The starting design, a 69-residue minibinder, lays two helices against a response regulator receiver protein from Chthoniobacter.

Target: MPTTILSPRASTAARTFRILAVDDDPNSTLLTKIALERTGRFAVCEVNDPHAAAAAARLFGPDLVVMDVDMPRLDGRAAALLIQSIAGLEEVPVLFVTSLIPEGTAASRNAFGWHGPLEKPVSPKRLARAIDHILQHGVLDS

Starting design: MSEELRRKLERYLRLAARMAEFLREAIENGADPDTVLREIREFAQALRERRDRIIEFARREEEEEEEEQ

Predicted starting complex, target first:
């Protein structure tokens, strides 16, 4: 008798996951949106003003947040903490991306759903795989 | 206390601790004071809202237990 093998994932052949993409560069979020939505498995909401990220998350209800660390007006970690303060989003996974050396970023503190960072440019295939793995297992495939 | 209330309190404390660690690190790294003060205000507001929801949850739980007795 299989133990808890009746996983919800075995019954969901065409689920669409809600992805919030936060990056002050609108070209970056547009490319992310195009790449992820092309797979047919994601719906992407773009946020280019990091100070609006928590409000957008409240309205959109994301399953995962892709967060640029390198935003000059608001640190992506601060934005992530504000999103995770929202009821129902307390443990929403956040995948950080960066165009800079990842050393010394608090993203390596990965309790409570912080993952990455992944170094930009992140290929569409790698990004989709990372998101899928986090959503299925709660950890980034290292 | 109930298991659900315990979970809500643990999440609240973890969030507060992570926010404090972020602010401490920002100060040690010489972050712009206006930025840090704005973050303190935003974090304080977020924590206050979370606290209030937990207090309301606990009050409703207590009322339900009294009505069932």
């Amino acid at each position: 008798m299989p133990t808890t093998i009746l996983s919800p994932r075995a019954s969901t052949a065409a689920r669409t996951f809600r992805i919030l993409a936060v990056d002050d560069d609108p070209n970056s979020t547009l490319l992310t949106k195009i790449a992820l939505e092309r797979t047919g498995r994601f719906a992407v909401c773009e946020v280019n003003d990091p100070h609006a990220a928590a409000a957008a998350a409240r309205l959109f209800g994301p399953d995962l947040v892709v967060m640029d660390v390198d935003m000059p007006r608001l640190d992506g970690r601060a934005a992530a903490l504000l999103i995770q303060s929202i009821a129902g989003l307390e443990e929403v996974p956040v995948l950080f991306v960066t165009s800079l050396i990842p050393e010394g970023t608090a993203a390596s503190r990965n309790a409570f759903g912080w993952h990455g960072p992944l170094e930009k440019p992140v290929s569409p295939k790698r990004l989709a795989r990372a998101i899928d793995h986090i959503l299925q297992h709660g950890v980034l495939d290292s | 206390m109930s298991e659900e209330l315990r979970r809500k309190l643990e999440r609240y404390l973890r969030l507060a601790a992570r926010m404090a660690e972020f602010l401490r690190e920002a100060i040690e790294n010489g972050a712009d004071p206006d930025t840090v003060l704005r973050e303190i205000r935003e974090f304080a507001q977020a924590l206050r809202e979370r606290r209030d929801r937990i207090i309301e949850f606990a009050r409703r739980e207590e009322e339900e237990e009294e009505e069932e007795q």

The binder's first helix runs along target Arg77, Ala78, Leu81 and Ser85, reaching Glu91, Phe112 and Trp114. Its second touches target His51, Ala78, Leu81, Leu82 and the loop around Glu90. All structures and binding effects here are computed estimates, untested by experiment.

Each round changes the best design so far, called the parent. Changed residues always belong to the binder.

## Round 1: Glu10 and Arg18

What does E10L+R18M do? Glu10 has no steady contact, while Arg18 lies against target Leu81, Phe112 and Trp114 and hydrogen-bonds to Gln84.

The variant ranks lower and finds no reliable placement. Methionine cannot reproduce that hydrogen bond, but either change could be responsible.

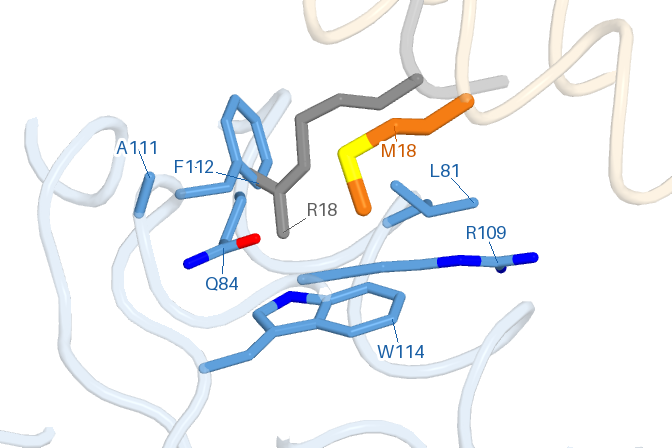
R18M near target Leu81, Gln84, Phe112 and Trp114, with the old side chain gray, the new orange and target residues blue. These views use one predicted model apiece and draw its polar contacts as dashes; the description keeps to bonds found in a majority of the models.

## Round 2: Leu15

Leu15 rests against target Ser85. How does L15K fare?

The modelled interaction gets much weaker, and the binder's position becomes uncertain. Lysine probably brings a charge to a spot too sheltered from water.

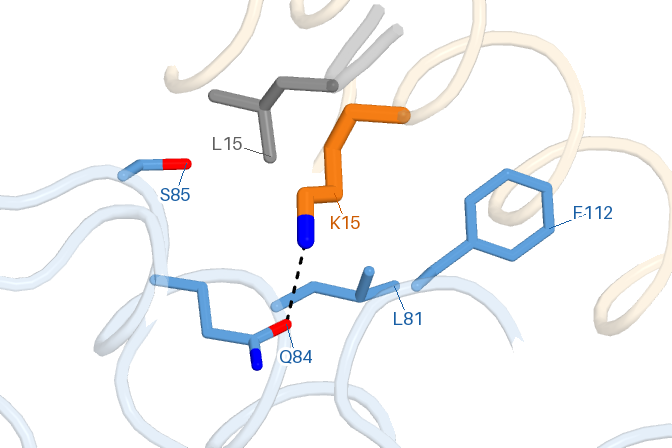
L15K beside target Leu81, Gln84, Ser85 and Phe112.

## Round 3: Glu39 and Arg50

Glu39 grazes target Leu74 and Ala78. Arg50 forms a salt bridge with target Glu90 and hydrogen-bonds to the backbone of Ser85 and Ile86. What follows from E39A+R50Y?

It outperforms the parent in silico and replaces it. Ala39 makes no steady contact, Tyr50 lies against Glu90, and binder Arg53 now reaches the Ser85 backbone and Ala87. Binder Arg18 loses its Gln84 bond, and Phe22 its Leu81 contact. Removing an acid near nonpolar residues may help, as may Arg53 stepping in, but the changes cannot be separated.

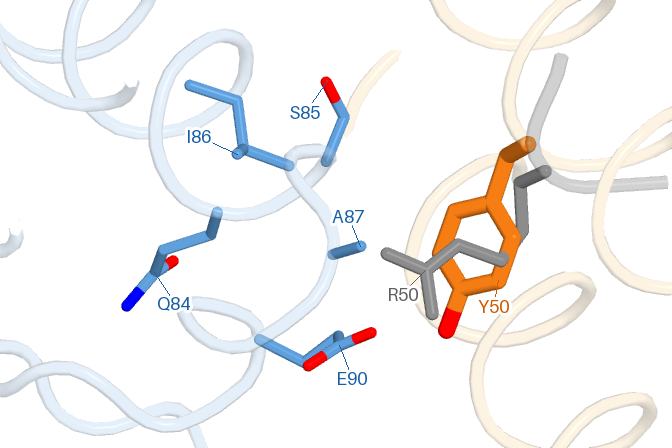
R50Y beside target Ser85, Ile86, Ala87 and Glu90.

## Round 4: Arg11 and Glu49

Arg11 pairs with target Glu91 and touches Glu90, while Glu49 pairs with target Arg58. Where does R11D+E49W rank?

Far lower, with no dependable docking. Both salt bridges become impossible, and Asp11 would likely repel the target's glutamates.

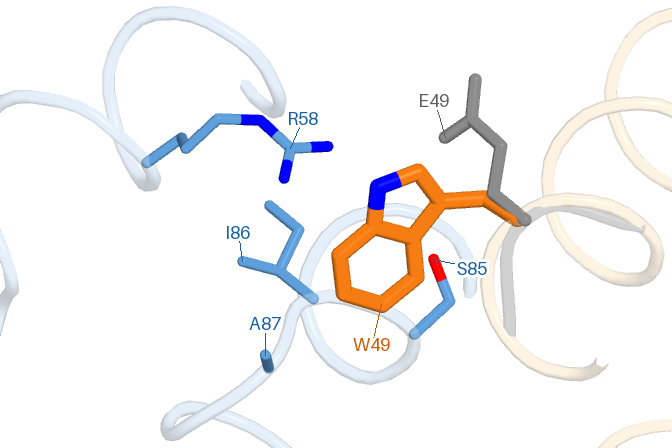
E49W, laid onto the earlier design's pose, near target Arg58 and Ile86.

## Round 5: Phe43 and Glu49

What about F43S+E49K? Phe43 covers target Ala78, Leu81 and Leu82, and Glu49 still pairs with Arg58.

This variant underperforms badly in silico, and its placement is unresolved. Serine would leave a hydrophobic patch uncovered and lysine would face a like charge, so either could hurt.

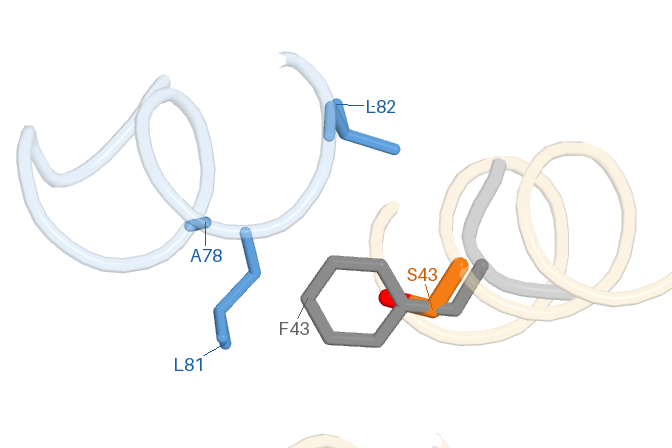
F43S, laid onto the earlier design's pose, beside target Ala78, Leu81 and Leu82.

## Round 6: Arg18 and Ala46

Arg18 now leans on target Phe112, and Ala46 brushes Leu82 and Ser85. How does R18M+A46G compare?

It ranks much lower and has no clear binding position. Glycine may loosen the second helix, though its effect is not isolated.

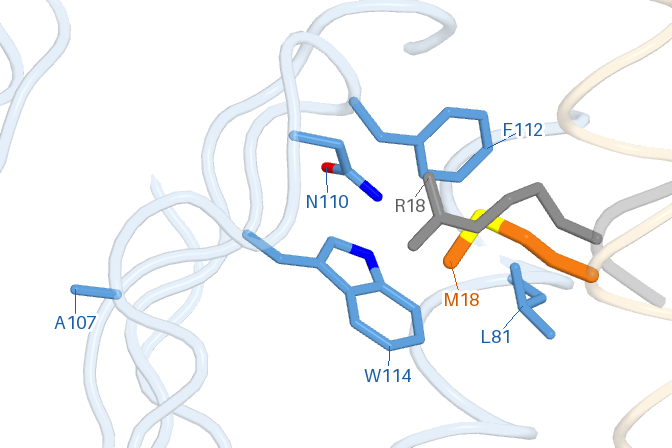
R18M near target Leu81, Phe112 and Trp114.

## Round 7: Glu42

Glu42 hydrogen-bonds to target His51 and touches Leu82. What happens with E42N?

The modelled interaction weakens sharply. Asn42 keeps the Leu82 contact but loses His51, perhaps because it is shorter and uncharged.

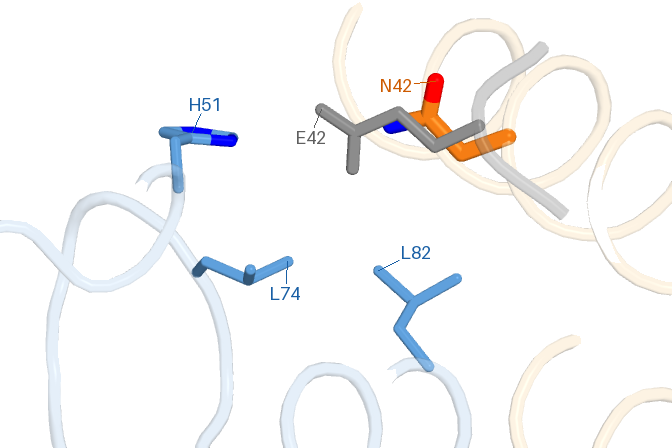
E42N beside target His51, Leu74 and Leu82.

## Round 8: Glu42 again

How does E42V, a nonpolar replacement for that same His51 and Leu82 partner, perform?

It too ranks far lower, retaining only Leu82. Both results suggest that this parent relies on the His51 bond, although asparagine and valine also suit helices less well than glutamate.

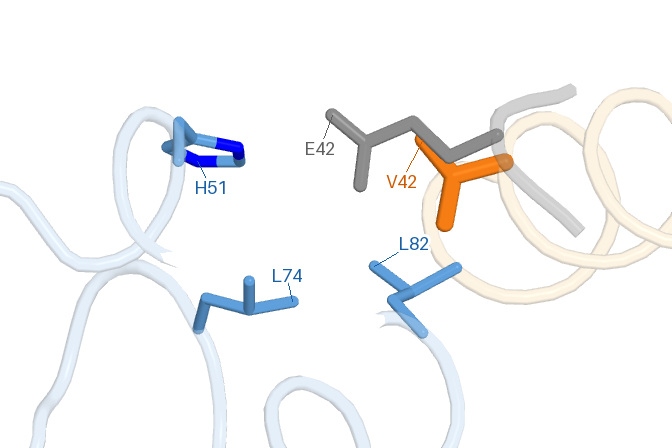
E42V beside target His51, Leu74 and Leu82.

## Round 9: Ala39

Ala39 has no lasting contact with the target. What does A39L bring?

The modelled interaction gets much stronger, making this the new parent. Leu39 meets target Leu74 and Ala78, while binder Glu42 leaves Leu82. Leucine probably fills nonpolar space that alanine cannot reach and the original glutamate suited poorly.

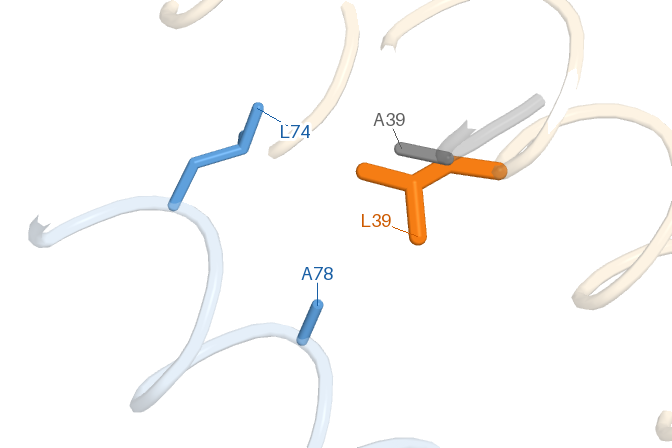
A39L beside target Leu74 and Ala78.

## Round 10: Phe22 and Phe43

Phe22 spans target Leu74, Arg77, Ala78 and Leu81, while Phe43 covers Ala78, Leu81 and Leu82. What comes of F22I+F43Q?

It falls far below the parent in silico. Ile22 keeps only Arg77 and Ala78, and Gln43 just skims Leu82. Contacts gained elsewhere, including binder Glu42 bonding to His51, apparently cannot replace the rings' hydrophobic coverage.

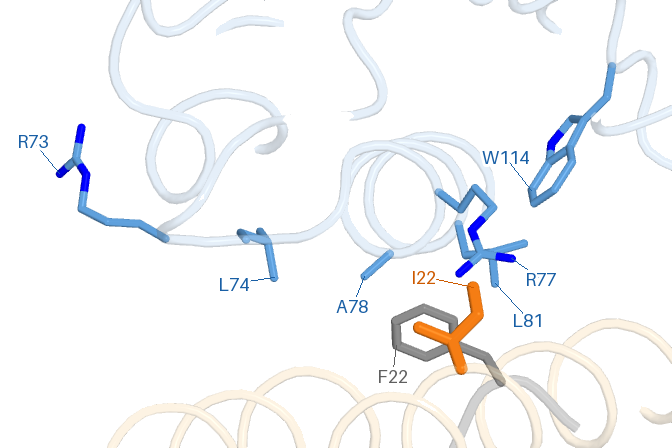
F22I beside target Leu74, Arg77, Ala78 and Leu81.

## Round 11: Leu15 and Ala26

How does L15R+A26N fare? Leu15 now nestles among target Leu81, Ser85 and Phe112, and Ala26 lightly touches Leu74.

The variant ranks much lower, without a trustworthy placement. A charge at position 15 is again a likely cause, though Asn26 may contribute.

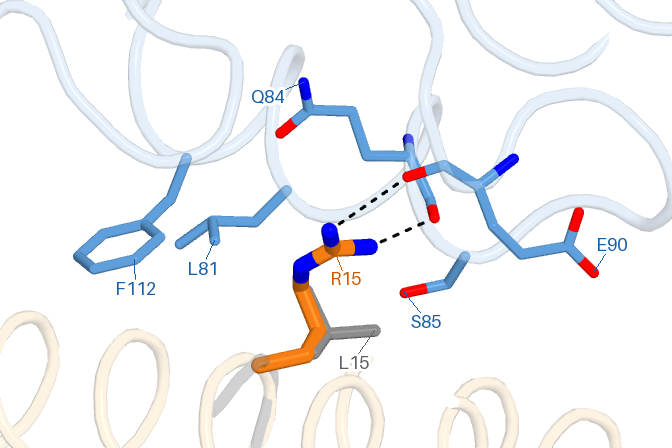
L15R beside target Leu81, Ser85 and Phe112.

## Round 12: Arg18 and Ile54

Arg18 contacts target Phe112 and Trp114, while Ile54 has no steady partner. What does R18M+I54L do?

It ranks higher and becomes the parent. Met18 adds Leu81 to those aromatic contacts, and Leu54 stays clear of the target. Binder Arg11 trades packing against Glu90 for a hydrogen bond to the Phe112 backbone. Flexible, uncharged methionine plausibly suits this patch, so the earlier R18M losses may reflect different companion changes or parents. Leu54 could also help by stabilizing its helix.

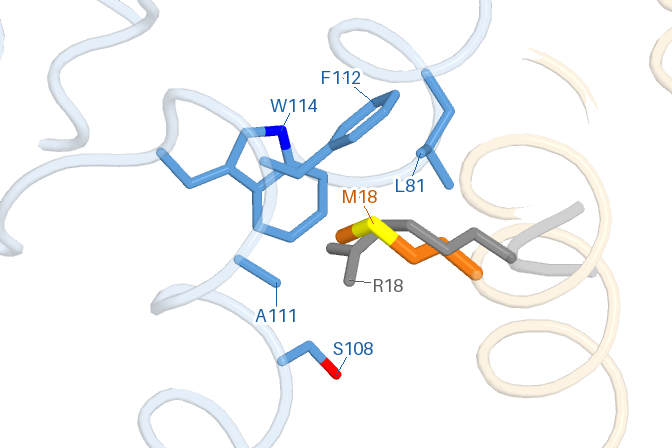
R18M beside target Leu81, Phe112 and Trp114.

## Round 13: Phe43

What does the larger ring of F43W do where Phe43 meets target Ala78, Leu81 and Leu82?

The modelled interaction becomes far weaker. Trp43 touches the same residues, so contacts do not explain the drop; the extra bulk may fit poorly.

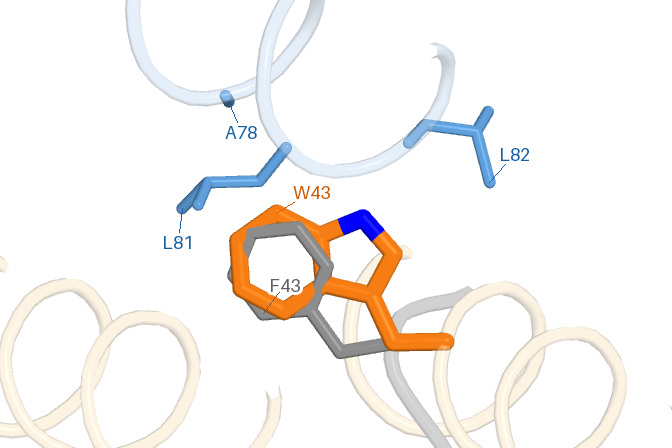
F43W beside target Ala78, Leu81 and Leu82.

## Round 14: Arg14 and Leu15

Arg14 lies along target Ala111 and Phe112, and Leu15 against Leu81, Ser85 and Phe112. How does R14W+L15R rank?

Much lower, with no settled binding position. This fits the suspected penalty for charge at position 15 and leaves Trp14's own effect unknown.

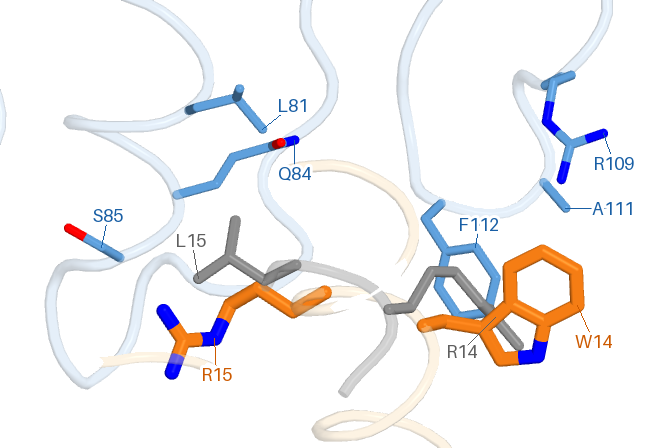
R14W+L15R near target Leu81, Ser85, Ala111 and Phe112.

## Round 15: Met19 and Ala46

Met19 touches target Leu81, and Ala46 sits at the edge of Leu82 and Ser85. What results from M19Q+A46Q?

It heavily underperforms in silico and cannot be placed reliably. Gln19 may be too polar for Leu81, or Gln46 too large for alanine's space.

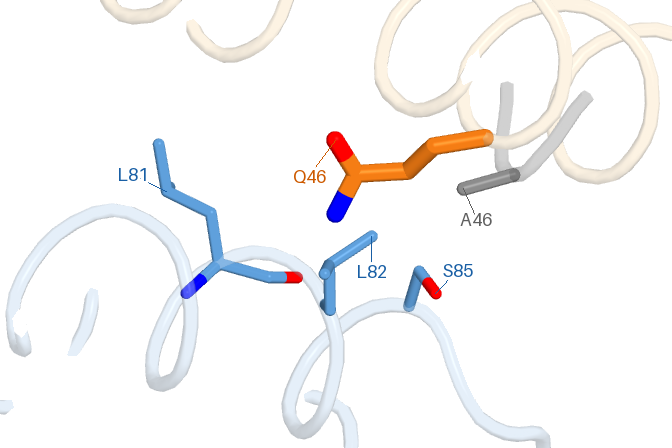
A46Q beside target Leu81, Leu82 and Ser85.

## Round 16: Leu15 and Glu21

What happens with L15K+E21K? Leu15 contacts target Leu81, Ser85 and Phe112, whereas Glu21 has no steady contact.

The variant ranks far lower. Lys15 keeps Leu81 and hydrogen-bonds to Gln84 but loses Ser85 and Phe112, and binder Arg11 loses its Phe112 backbone bond. Lys21 remains unengaged. The new bond probably cannot repay the lost packing.

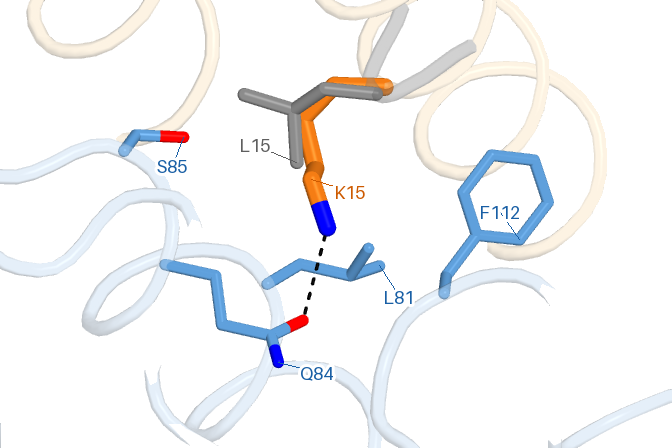
L15K beside target Leu81, Gln84, Ser85 and Phe112.

## What the target wants

The best design comes from round 12 and carries R18M+E39L+R50Y+I54L. It ranks far above the start, with a confidently predicted interface.

Final design: MSEELRRKLERYLRLAAMMAEFLREAIENGADPDTVLRLIREFAQALREYRDRLIEFARREEEEEEEEQ

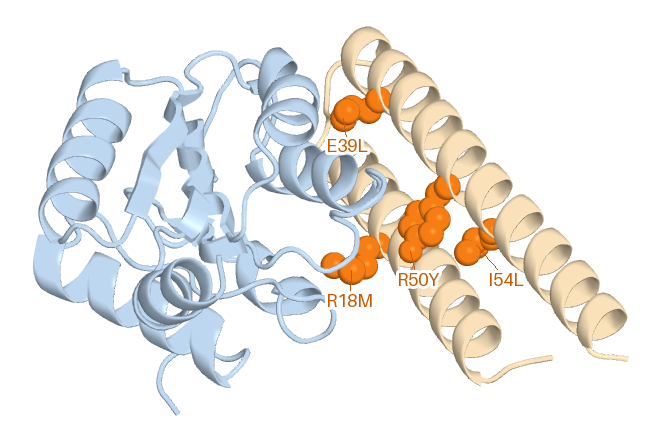
The final complex, with the target pale blue, the binder pale orange and side chains that differ from the start as orange spheres.

The predictions favor a hydrophobic center around target Ala78, Leu81, Leu82 and Phe112, covered by binder Leu15, Met18, Met19, Phe22 and Phe43. Leucine at binder position 39 gives the clearest single gain, although its contacts are not evident in the final model.

Around that center, the favored design uses long polar side chains. Binder Arg11 bonds to the backbone of target Glu90 and Phe112, Arg14 lies against Ala111 and Phe112, and Glu25 pairs with Arg77. Binder Arg53 bonds to target Ser85's backbone and pairs with Glu90, which Tyr50 also touches. Binder Glu42 is worth keeping, though its His51 bond does not persist.

The predictions disfavor lysine at binder position 15, tryptophan at 43, and asparagine or valine at 42. Paired changes also caution, less conclusively, against arginine at 15, polar residues at 19 or 43, shrinking Phe22, replacing Ala46, and reversing the charge at 11 or 49.